# Antibody Fv design against a Bacillales head decoration protein

The starting design was an antibody Fv, made of a heavy-chain and a light-chain variable domain, and modelling could not place it reliably on its target, a head decoration protein from Bacillales. All structures and binding outcomes here were estimated by computation and have not been measured.

Target sequence, possibly one domain of the protein: MAESLIQTNSVTFDNLIAGHSEIVTDGITLKAGQAYLKGSVIGLTTATPKGSLVDSTKSDGTQTPYGILTEDVDATTADAPGVVYVRGEFNESKLIFGGTDTIATHKKSLRNAGIITRKTKKA

Starting design: VH: EVQLVESGGGLVQPGGSLRLSCAASGFIFRGSIIHWVRQAPGKGLEWVAKISVISQKSYYADSVKGRFTISADTSKNTAYLQMNSLRAEDTAVYYCSRQSVDIGSPVPDYWGQGTLVTVSS VL: DIQMTQSPSSLSASVGDRVTITCRASQDISDELAWYQQKPGKAPKLLIYSADTLQSGVPSRFSGSRSGTDFTLTISSLQPEDFATYYCQQDYDLTPFTFGQGTKVEIK

Modelled complex:
Amino acid sequence: MAESLIQTNSVTFDNLIAGHSEIVTDGITLKAGQAYLKGSVIGLTTATPKGSLVDSTKSDGTQTPYGILTEDVDATTADAPGVVYVRGEFNESKLIFGGTDTIATHKKSLRNAGIITRKTKKA
Amino acid sequence: EVQLVESGGGLVQPGGSLRLSCAASGFIFRGSIIHWVRQAPGKGLEWVAKISVISQKSYYADSVKGRFTISADTSKNTAYLQMNSLRAEDTAVYYCSRQSVDIGSPVPDYWGQGTLVTVSS
Amino acid sequence: DIQMTQSPSSLSASVGDRVTITCRASQDISDELAWYQQKPGKAPKLLIYSADTLQSGVPSRFSGSRSGTDFTLTISSLQPEDFATYYCQQDYDLTPFTFGQGTKVEIK
């Protein structure tokens, strides 16, 4: 067995993290009624801070990204705790936005918050 | 475009069983919550069950608890309603629907056209 | 369970009329109420969510309002295509969701 480092399995990993810069996380409360996927861009309401999927059409605070969800969270029937990345470098193709938003909608605000997004190179 | 297509309805005797299917397309199924809502002939809407596809956790109305089982198969983008010990009062059109993910309210926003289940002796 | 009581159960109106349908919740549900339209032989269609917010594509003649536990759907000028049954649905208690019993709007 002489082929110990040959890798052809790039599709076997979920590549949300796209770099080696410092990663900082924060605990949040996700608003009941939804299931949230890893990579969801989360905004927080300003009145009672609860996270939901960022949506630029809102005015309750969730129009502005706070962080990127680190793992799937099921808040279907009740508020649920979640952990978001608030600093780091992330693969923009793995991010999930609300409404009709895209990475173009939020790239600047994410960068200003310390969240760097970039395209990953592919075969 | 979001689509939901129900199938599997039909005529069945009391005490019988039937499995309904809800084929979904046009949205991320793994992150969705799928509902079944029924409507008896000439009557209003009654929520039956929902499933969070991510966790496979299911929830039921009291009227069907123990008799009906909702499930989801992410490889087929399809939700199911297994109905056992059917009763005449289960006669209804059964709709599947997607719970909204993009308007901030957890309400069914897209519905299939329904499939009729008739339970008669 | 939260009960939703709709009134009236049916009404007849002419094209151009202002139509008002009321839904009362058995407890405080904040603004967590939706309105649906269902035409004969068709699936329900979401009209309004969060008590007063129109779903995309819904004509502006539809509006919703809230006063305490009383919720109102208003059609400002009834059109022929508005002949349907209307349901309210609370989403405050997420298990179970509950619907009102419906209001049938018939054209004279």
């Amino acid at each position: 067995m002489a082929e110990s480092l040959i890798q052809t399995n790039s599709v076997t990993f979920d590549n949300l993290i796209a770099g080696h810069s410092e990663i900082v996380t924060d605990g949040i409360t996700l608003k009941a009624g939804q299931a949230y996927l890893k990579g969801s861009v989360i905004g927080l309401t300003t009145a009672t801070p609860k996270g939901s999927l960022v949506d630029s059409t809102k005015s309750d605070g969730t129009q502005t990204p706070y962080g990127i969800l680190t793992e799937d969270v099921d808040a279907t029937t009740a508020d649920a705790p979640g952990v978001v990345y608030v600093r780091g470098e992330f693969n923009e193709s793995k991010l999930i936005f609300g409404g009709t938003d895209t990475i173009a909608t939020h790239k600047k605000s994410l960068r200003n918050a310390g969240i760097i997004t970039r395209k990953t190179k592919k075969a | 475009e979001v689509q939901l297509v129900e199938s599997g309805g039909g005529l069945v005797q009391p005490g019988g069983s039937l499995r309904l299917s809800c084929a979904a397309s046009g949205f991320i199924f793994r992150g969705s919550i799928i509902h079944w809502v029924r409507q008896a002939p000439g009557k209003g809407l009654e929520w039956v069950a929902k499933i969070s596809v991510i966790s496979q956790k299911s929830y039921y109305a009291d009227s069907v608890k123990g008799r009906f089982t909702i499930s989801a198969d992410t490889s087929k983008n399809t939700a199911y309603l297994q109905m056992n010990s059917l009763r005449a009062e289960d006669t209804a059109v059964y709709y599947c629907s997607r719970q909204s993910v993009d308007i901030g309210s957890p309400v069914p926003d897209y519905w299939g056209q329904g499939t009729l289940v008739t339970v008669s002796s | 369970d939260i009960q939703m009581t709709q009134s009236p159960s049916s009404l007849s109106a002419s094209v151009g009329d202002r139509v008002t349908i009321t839904c009362r919740a058995s407890q405080d549900i904040s603004d967590e109420l939706a309105w649906y339209q269902q035409k004969p032989g068709k699936a329900p269609k979401l009209l309004i969510y969060s008590a007063d917010t129109l779903q995309s594509g819904v004509p502006s003649r539809f509006s919703g309002s809230r006063s305490g536990t009383d919720f109102t759907l208003t059609i400002s000028s009834l059109q022929p295509e508005d002949f349907a049954t209307y349901y309210c649905q609370q989403d405050y208690d997420l298990t179970p969701f509950t619907f009102g019993q419906g209001t049938k709007v018939e054209i004279k």

Numbering is sequential along each chain, with no antibody numbering scheme. Each variant was made from the best design up to that point, called the parent, and compared with it.

## 1. Heavy-chain R30Y and D102Y

Tyrosines replaced two charged residues, R30 in CDR-H1 and D102 in CDR-H3. Neither had assignable contacts in the starting design. The predicted verdict was a gain, and this variant became the parent.

The Fv now had a defined position. Heavy-chain Y30 lay against target L37 and hydrogen-bonded to target D72, using both its ring and its capacity for polar contact. Heavy-chain Y102 rested on target I96 and made a backbone-to-backbone hydrogen bond with target G99. Aromatic rings probably suited these partly nonpolar patches, though neither swap was tested alone.

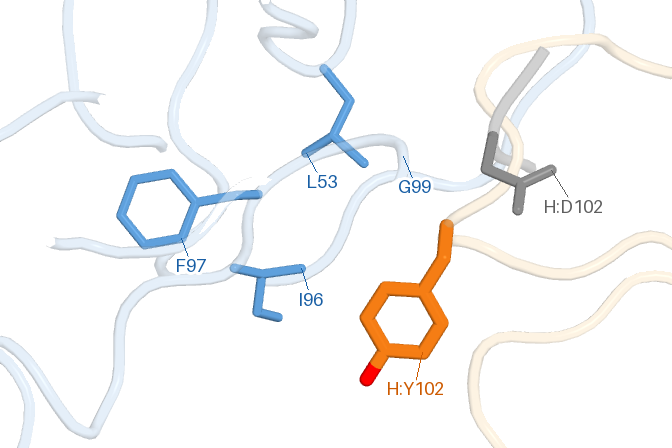
Heavy-chain D102Y near target L53, I96, F97 and G99, with the old side chain gray, the new one orange and target residues blue. In every panel, a dashed line is a polar contact in that particular model; the description keeps to bonds found in a majority of the models.

## 2. Heavy-chain S52Y and Q99H

In CDR-H2, S52 had hydrogen-bonded to target D74 and T76 and sat against T76. In CDR-H3, Q99 had hydrogen-bonded to the backbone of target G33. The swaps sharply reduced predicted affinity, and the parent was kept.

The variant could not be placed reliably. Tyrosine may have been too large for the serine's site, and histidine may have lacked glutamine's reach.

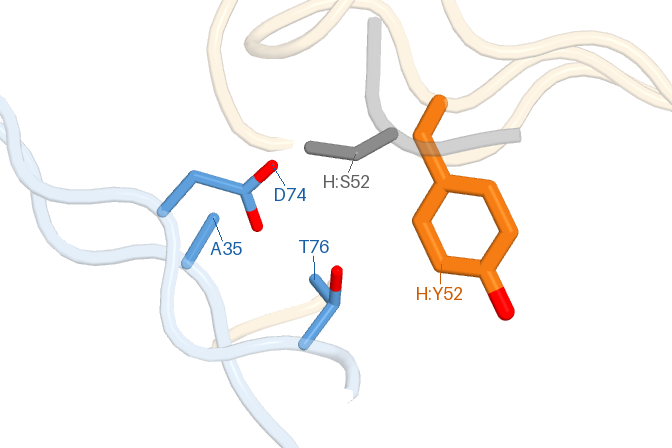
Heavy-chain S52Y beside target A35, D74 and T76.

## 3. Heavy-chain P108L with light-chain D91Y and F97Y

Heavy-chain P108 in CDR-H3 and light-chain D91 and F97 in CDR-L3 had made no consistent contact with the target. Once they were swapped, the modelled interaction was strengthened, and this variant became the parent.

The new residues also stayed clear of the target. Elsewhere, heavy-chain I54 moved from target D72 to A35 and D74, and the backbone of heavy-chain S100 gained a hydrogen bond to target Q34. The effect was presumably indirect, perhaps through loop shape, and could not be assigned to one swap.

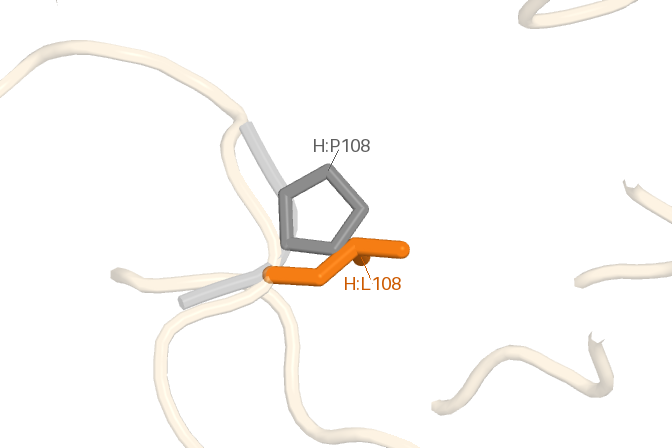
Heavy-chain P108L, with no target residue close enough to be drawn.

## 4. Heavy-chain Y30S and Y59D

Y30 had contacted target L37 and D72, while Y59 in CDR-H2 had leaned on target T77. In terms of predicted binding, the pair was a large step backward, so the parent stood.

No dependable binding mode remained. Serine was probably too short to span both partners, and aspartate exchanged a broad ring for a negative charge near an already acidic target loop.

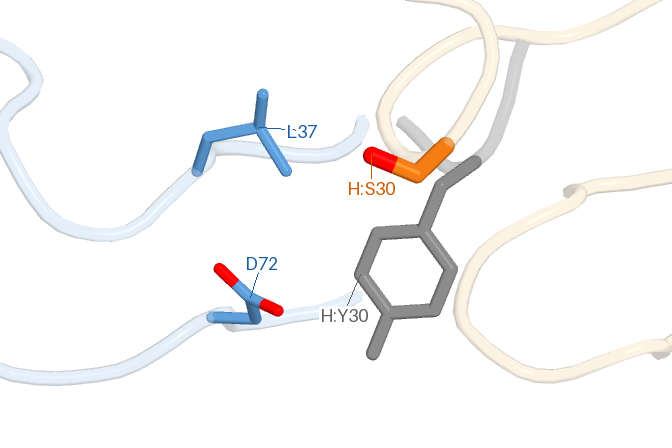
Heavy-chain Y30S beside target L37 and D72.

## 5. Heavy-chain I33P and S52A

I33 in CDR-H1 had covered target Q34, A35 and T76, and S52 had hydrogen-bonded to target D74 and T76. The computed verdict was a loss, and the parent was retained.

The Fv still docked, but each new residue touched only target T76, and heavy-chain I54 regained contact with target D72. Proline covered less surface than isoleucine, and alanine had no hydroxyl for the two hydrogen bonds. Either could explain the decline.

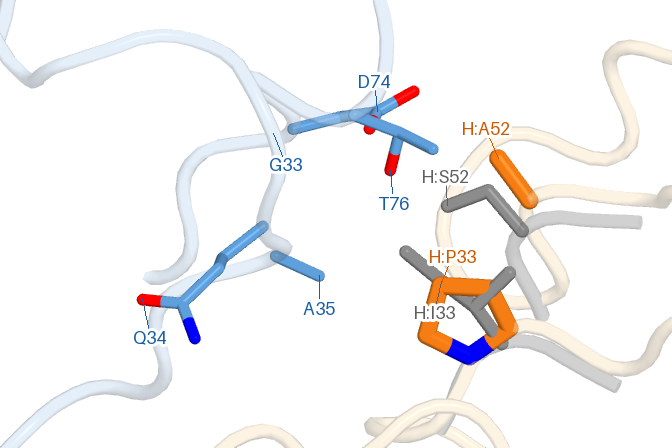
Heavy-chain I33P and S52A among target G33, Q34, A35, D74 and T76.

## 6. Heavy-chain G31F, S52K and Y102L

G31 in CDR-H1 had grazed target A35 and L37, S52 had bonded to target D74 and T76, and Y102 had paired its backbone with target G99. These swaps greatly lowered predicted affinity and were dropped.

The model found no settled position for the Fv. Phenylalanine and lysine may have crowded sites previously filled by very small residues, even with an aspartate nearby to attract the lysine. Leucine could in principle have kept the backbone bond, so its role was unclear.

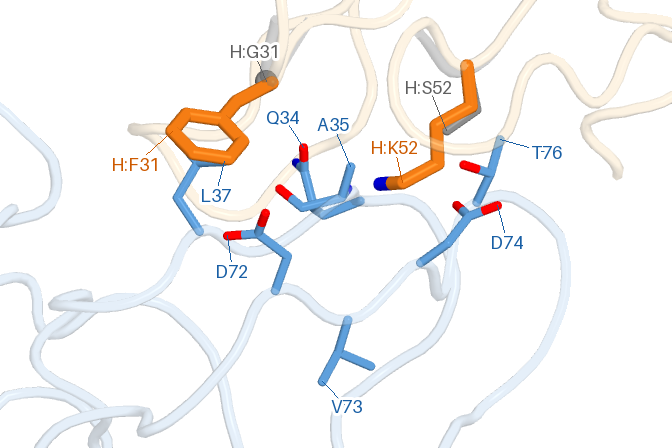
Heavy-chain S52K and G31F, overlaid on the parent's pose, with target Q34, A35, L37, D72, V73, D74 and T76.

## 7. Heavy-chain I28V and Y59D

I28 in CDR-H1 had only brushed target L37, and Y59 had rested on target T77. With both swaps made, the modelled interaction was badly undermined, and the parent stayed.

Placement was again unreliable. I28V removed just one carbon from a marginal contact, so suspicion fell on Y59D, which this variant shared with variant 4.

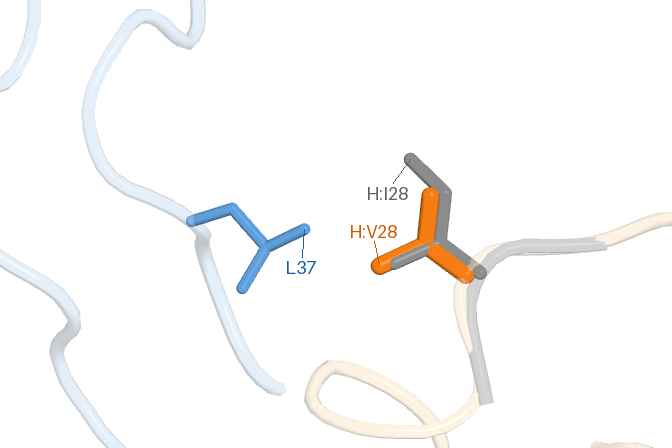
Heavy-chain I28V, overlaid on the parent's pose, near target L37.

## 8. Heavy-chain G31Y and S52T with light-chain L94W

Heavy-chain G31 had lightly touched target A35 and L37, and heavy-chain S52 had bonded to target D74 and T76. Light-chain L94 in CDR-L3 had nestled against target A32, G33 and T77. For predicted binding, the combination fell far behind the parent and was discarded.

No trustworthy complex emerged. Threonine kept a hydroxyl and added little volume, so the two large aromatics were the likelier obstacles to a close fit.

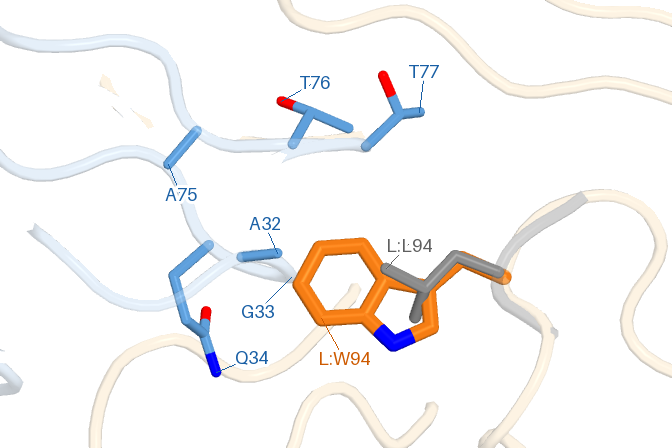
Light-chain L94W, overlaid on the parent's pose, with target A32, G33, Q34, A75, T76 and T77.

## 9. Heavy-chain I33L, S100G and P106L

I33 had lain against target Q34, A35 and T76. In CDR-H3, the S100 backbone had bonded to target Q34, and P106 had sat on target G33. The predicted verdict was a heavy loss, leaving the parent in place.

The variant had no well-defined docking. Adding glycine and removing proline may have loosened CDR-H3, while leucine's different branching may have fitted position 33 poorly.

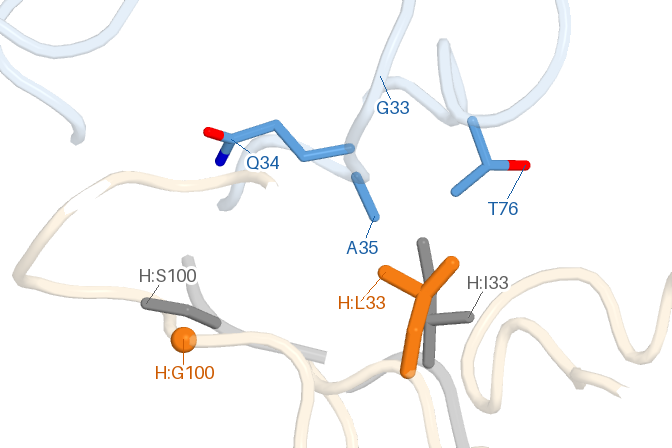
Heavy-chain I33L and S100G near target G33, Q34, A35 and T76.

## 10. Heavy-chain Y30F, G31D and S55R

Y30 had contacted target L37 and D72, and G31 had skimmed target A35 and L37. S55 in CDR-H2 had touched and hydrogen-bonded to target D74. The swaps steeply reduced expected affinity and were not kept.

The Fv's position became uncertain. Phenylalanine lacked the hydroxyl to bond with target D72, aspartate brought like charge near it, and arginine may have been too long for the close contact with target D74.

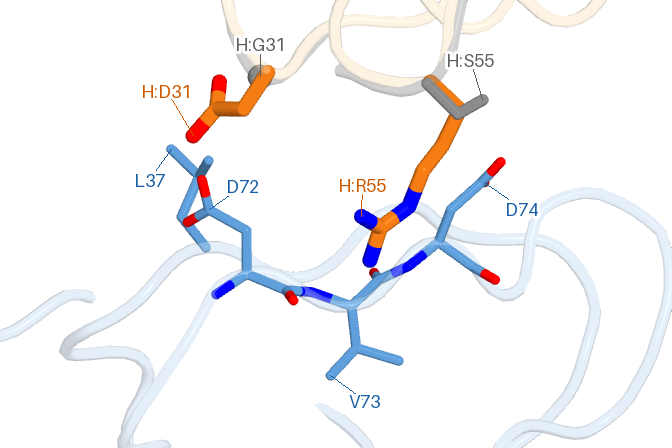
Heavy-chain S55R and G31D, overlaid on the parent's pose, with target L37, D72, V73 and D74.

## 11. Heavy-chain Y30R with light-chain Q55E

Heavy-chain Y30, which had engaged target L37 and D72, reverted to arginine. Light-chain Q55 in CDR-L2 had had no regular target partner. After both swaps, the modelled interaction was about as strong as in the parent, which was retained.

Heavy-chain R30 formed a salt bridge with target D72, apparently offsetting the lost contact with L37. Light-chain E55 stayed out of the interface. In this background, then, position 30 did not require a ring.

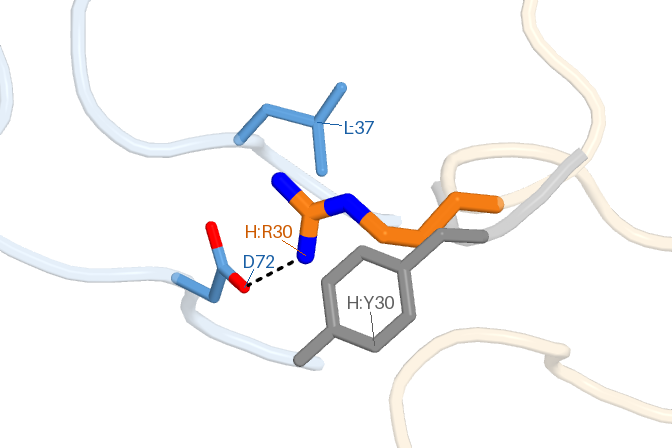
Heavy-chain Y30R beside target L37 and D72.

## 12. Heavy-chain S52Y, S55N and I103Y

S52 and S55 had both hydrogen-bonded to target D74, and S52 also to T76. I103 in CDR-H3 had made glancing contact with target D55, K58 and G99. In predicted binding, this was a major setback, and the parent remained.

The complex could not be modelled with confidence. All three swaps added bulk, and the repeat of S52Y from variant 2 supported the inference that position 52 had little spare room.

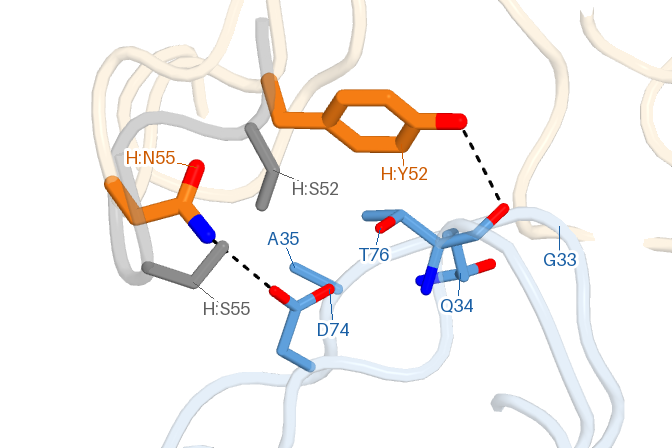
Heavy-chain S52Y and S55N near target G33, Q34, A35, D74 and T76.

## 13. Heavy-chain Y30N and Y102I

Y30 had reached target L37 and D72, and the Y102 backbone had bonded to target G99. The computed verdict was a severe loss, so neither swap was carried forward.

No convincing placement survived. Asparagine may have been too short to engage target D72 as tyrosine and arginine had. Branching close to the backbone in isoleucine might have altered CDR-H3, but the contacts did not settle this.

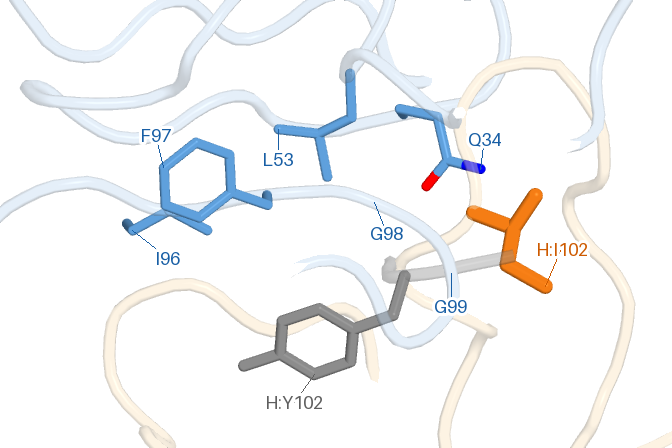
Heavy-chain Y102I, overlaid on the parent's pose, with target Q34, L53, I96, F97, G98 and G99.

## 14. Heavy-chain S52T and S105D

S52 had hydrogen-bonded to target D74 and T76, and the backbone of S105 in CDR-H3 had bonded to target Q34. The swaps enhanced predicted affinity, and this variant became the parent.

Heavy-chain T52 kept the bond to target T76 and now pressed against D74 instead of bonding to it. Heavy-chain D105 only brushed target Q34 and K58, while the heavy-chain G104 backbone took up a bond to Q34 and heavy-chain Y102 settled against target G99. Threonine's methyl may have improved the fit, and aspartate may have felt some attraction to K58, but their effects were not separated. The result also suggested that the aromatics, rather than S52T, had caused the drop in variant 8.

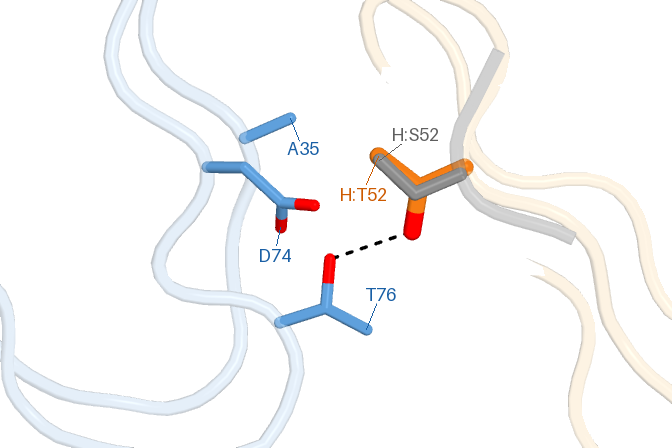
Heavy-chain S52T beside target A35, D74 and T76.

## Final design and what the predictions favored

Variant 14 was the best overall, predicted to bind far better than the starting design, with moderate confidence in its interface. It carried heavy-chain R30Y, S52T, D102Y, S105D and P108L, plus light-chain D91Y and F97Y.

Final design: VH: EVQLVESGGGLVQPGGSLRLSCAASGFIFYGSIIHWVRQAPGKGLEWVAKITVISQKSYYADSVKGRFTISADTSKNTAYLQMNSLRAEDTAVYYCSRQSVYIGDPVLDYWGQGTLVTVSS VL: DIQMTQSPSSLSASVGDRVTITCRASQDISDELAWYQQKPGKAPKLLIYSADTLQSGVPSRFSGSRSGTDFTLTISSLQPEDFATYYCQQYYDLTPYTFGQGTKVEIK

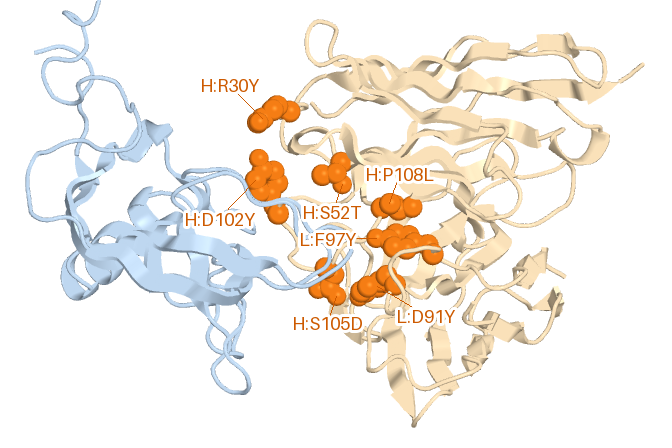
The whole final complex, with the target pale blue, the binder pale orange and side chains that differ from the start as orange spheres.

The predictions favored a close fit to the target's loops. Around target D74, T76 and T77, this meant small hydroxyl side chains at heavy-chain 52 and 55, flanked by heavy-chain I33, K50, I54 and Y59. Target D72 was best met by a long hydrogen-bond donor at heavy-chain 30, either tyrosine or arginine.

Target G33 and Q34 were held by heavy-chain Q99, the backbones of S100 and G104, and the ring of P106, while heavy-chain Y102 paired with target G99. Light-chain L94 supplied a medium-sized nonpolar contact with target A32, G33 and T77, and light-chain E32 formed a salt bridge with target K31.

The predictions disfavored replacing heavy-chain G31, putting bulky residues at heavy-chain 52 or 55 or light-chain 94, introducing aspartate at heavy-chain 59, and exchanging heavy-chain I33 or Y102 for other nonpolar residues. They also disfavored swaps likely to loosen CDR-H3. Because every variant combined several swaps, each of these position-level preferences remains an inference.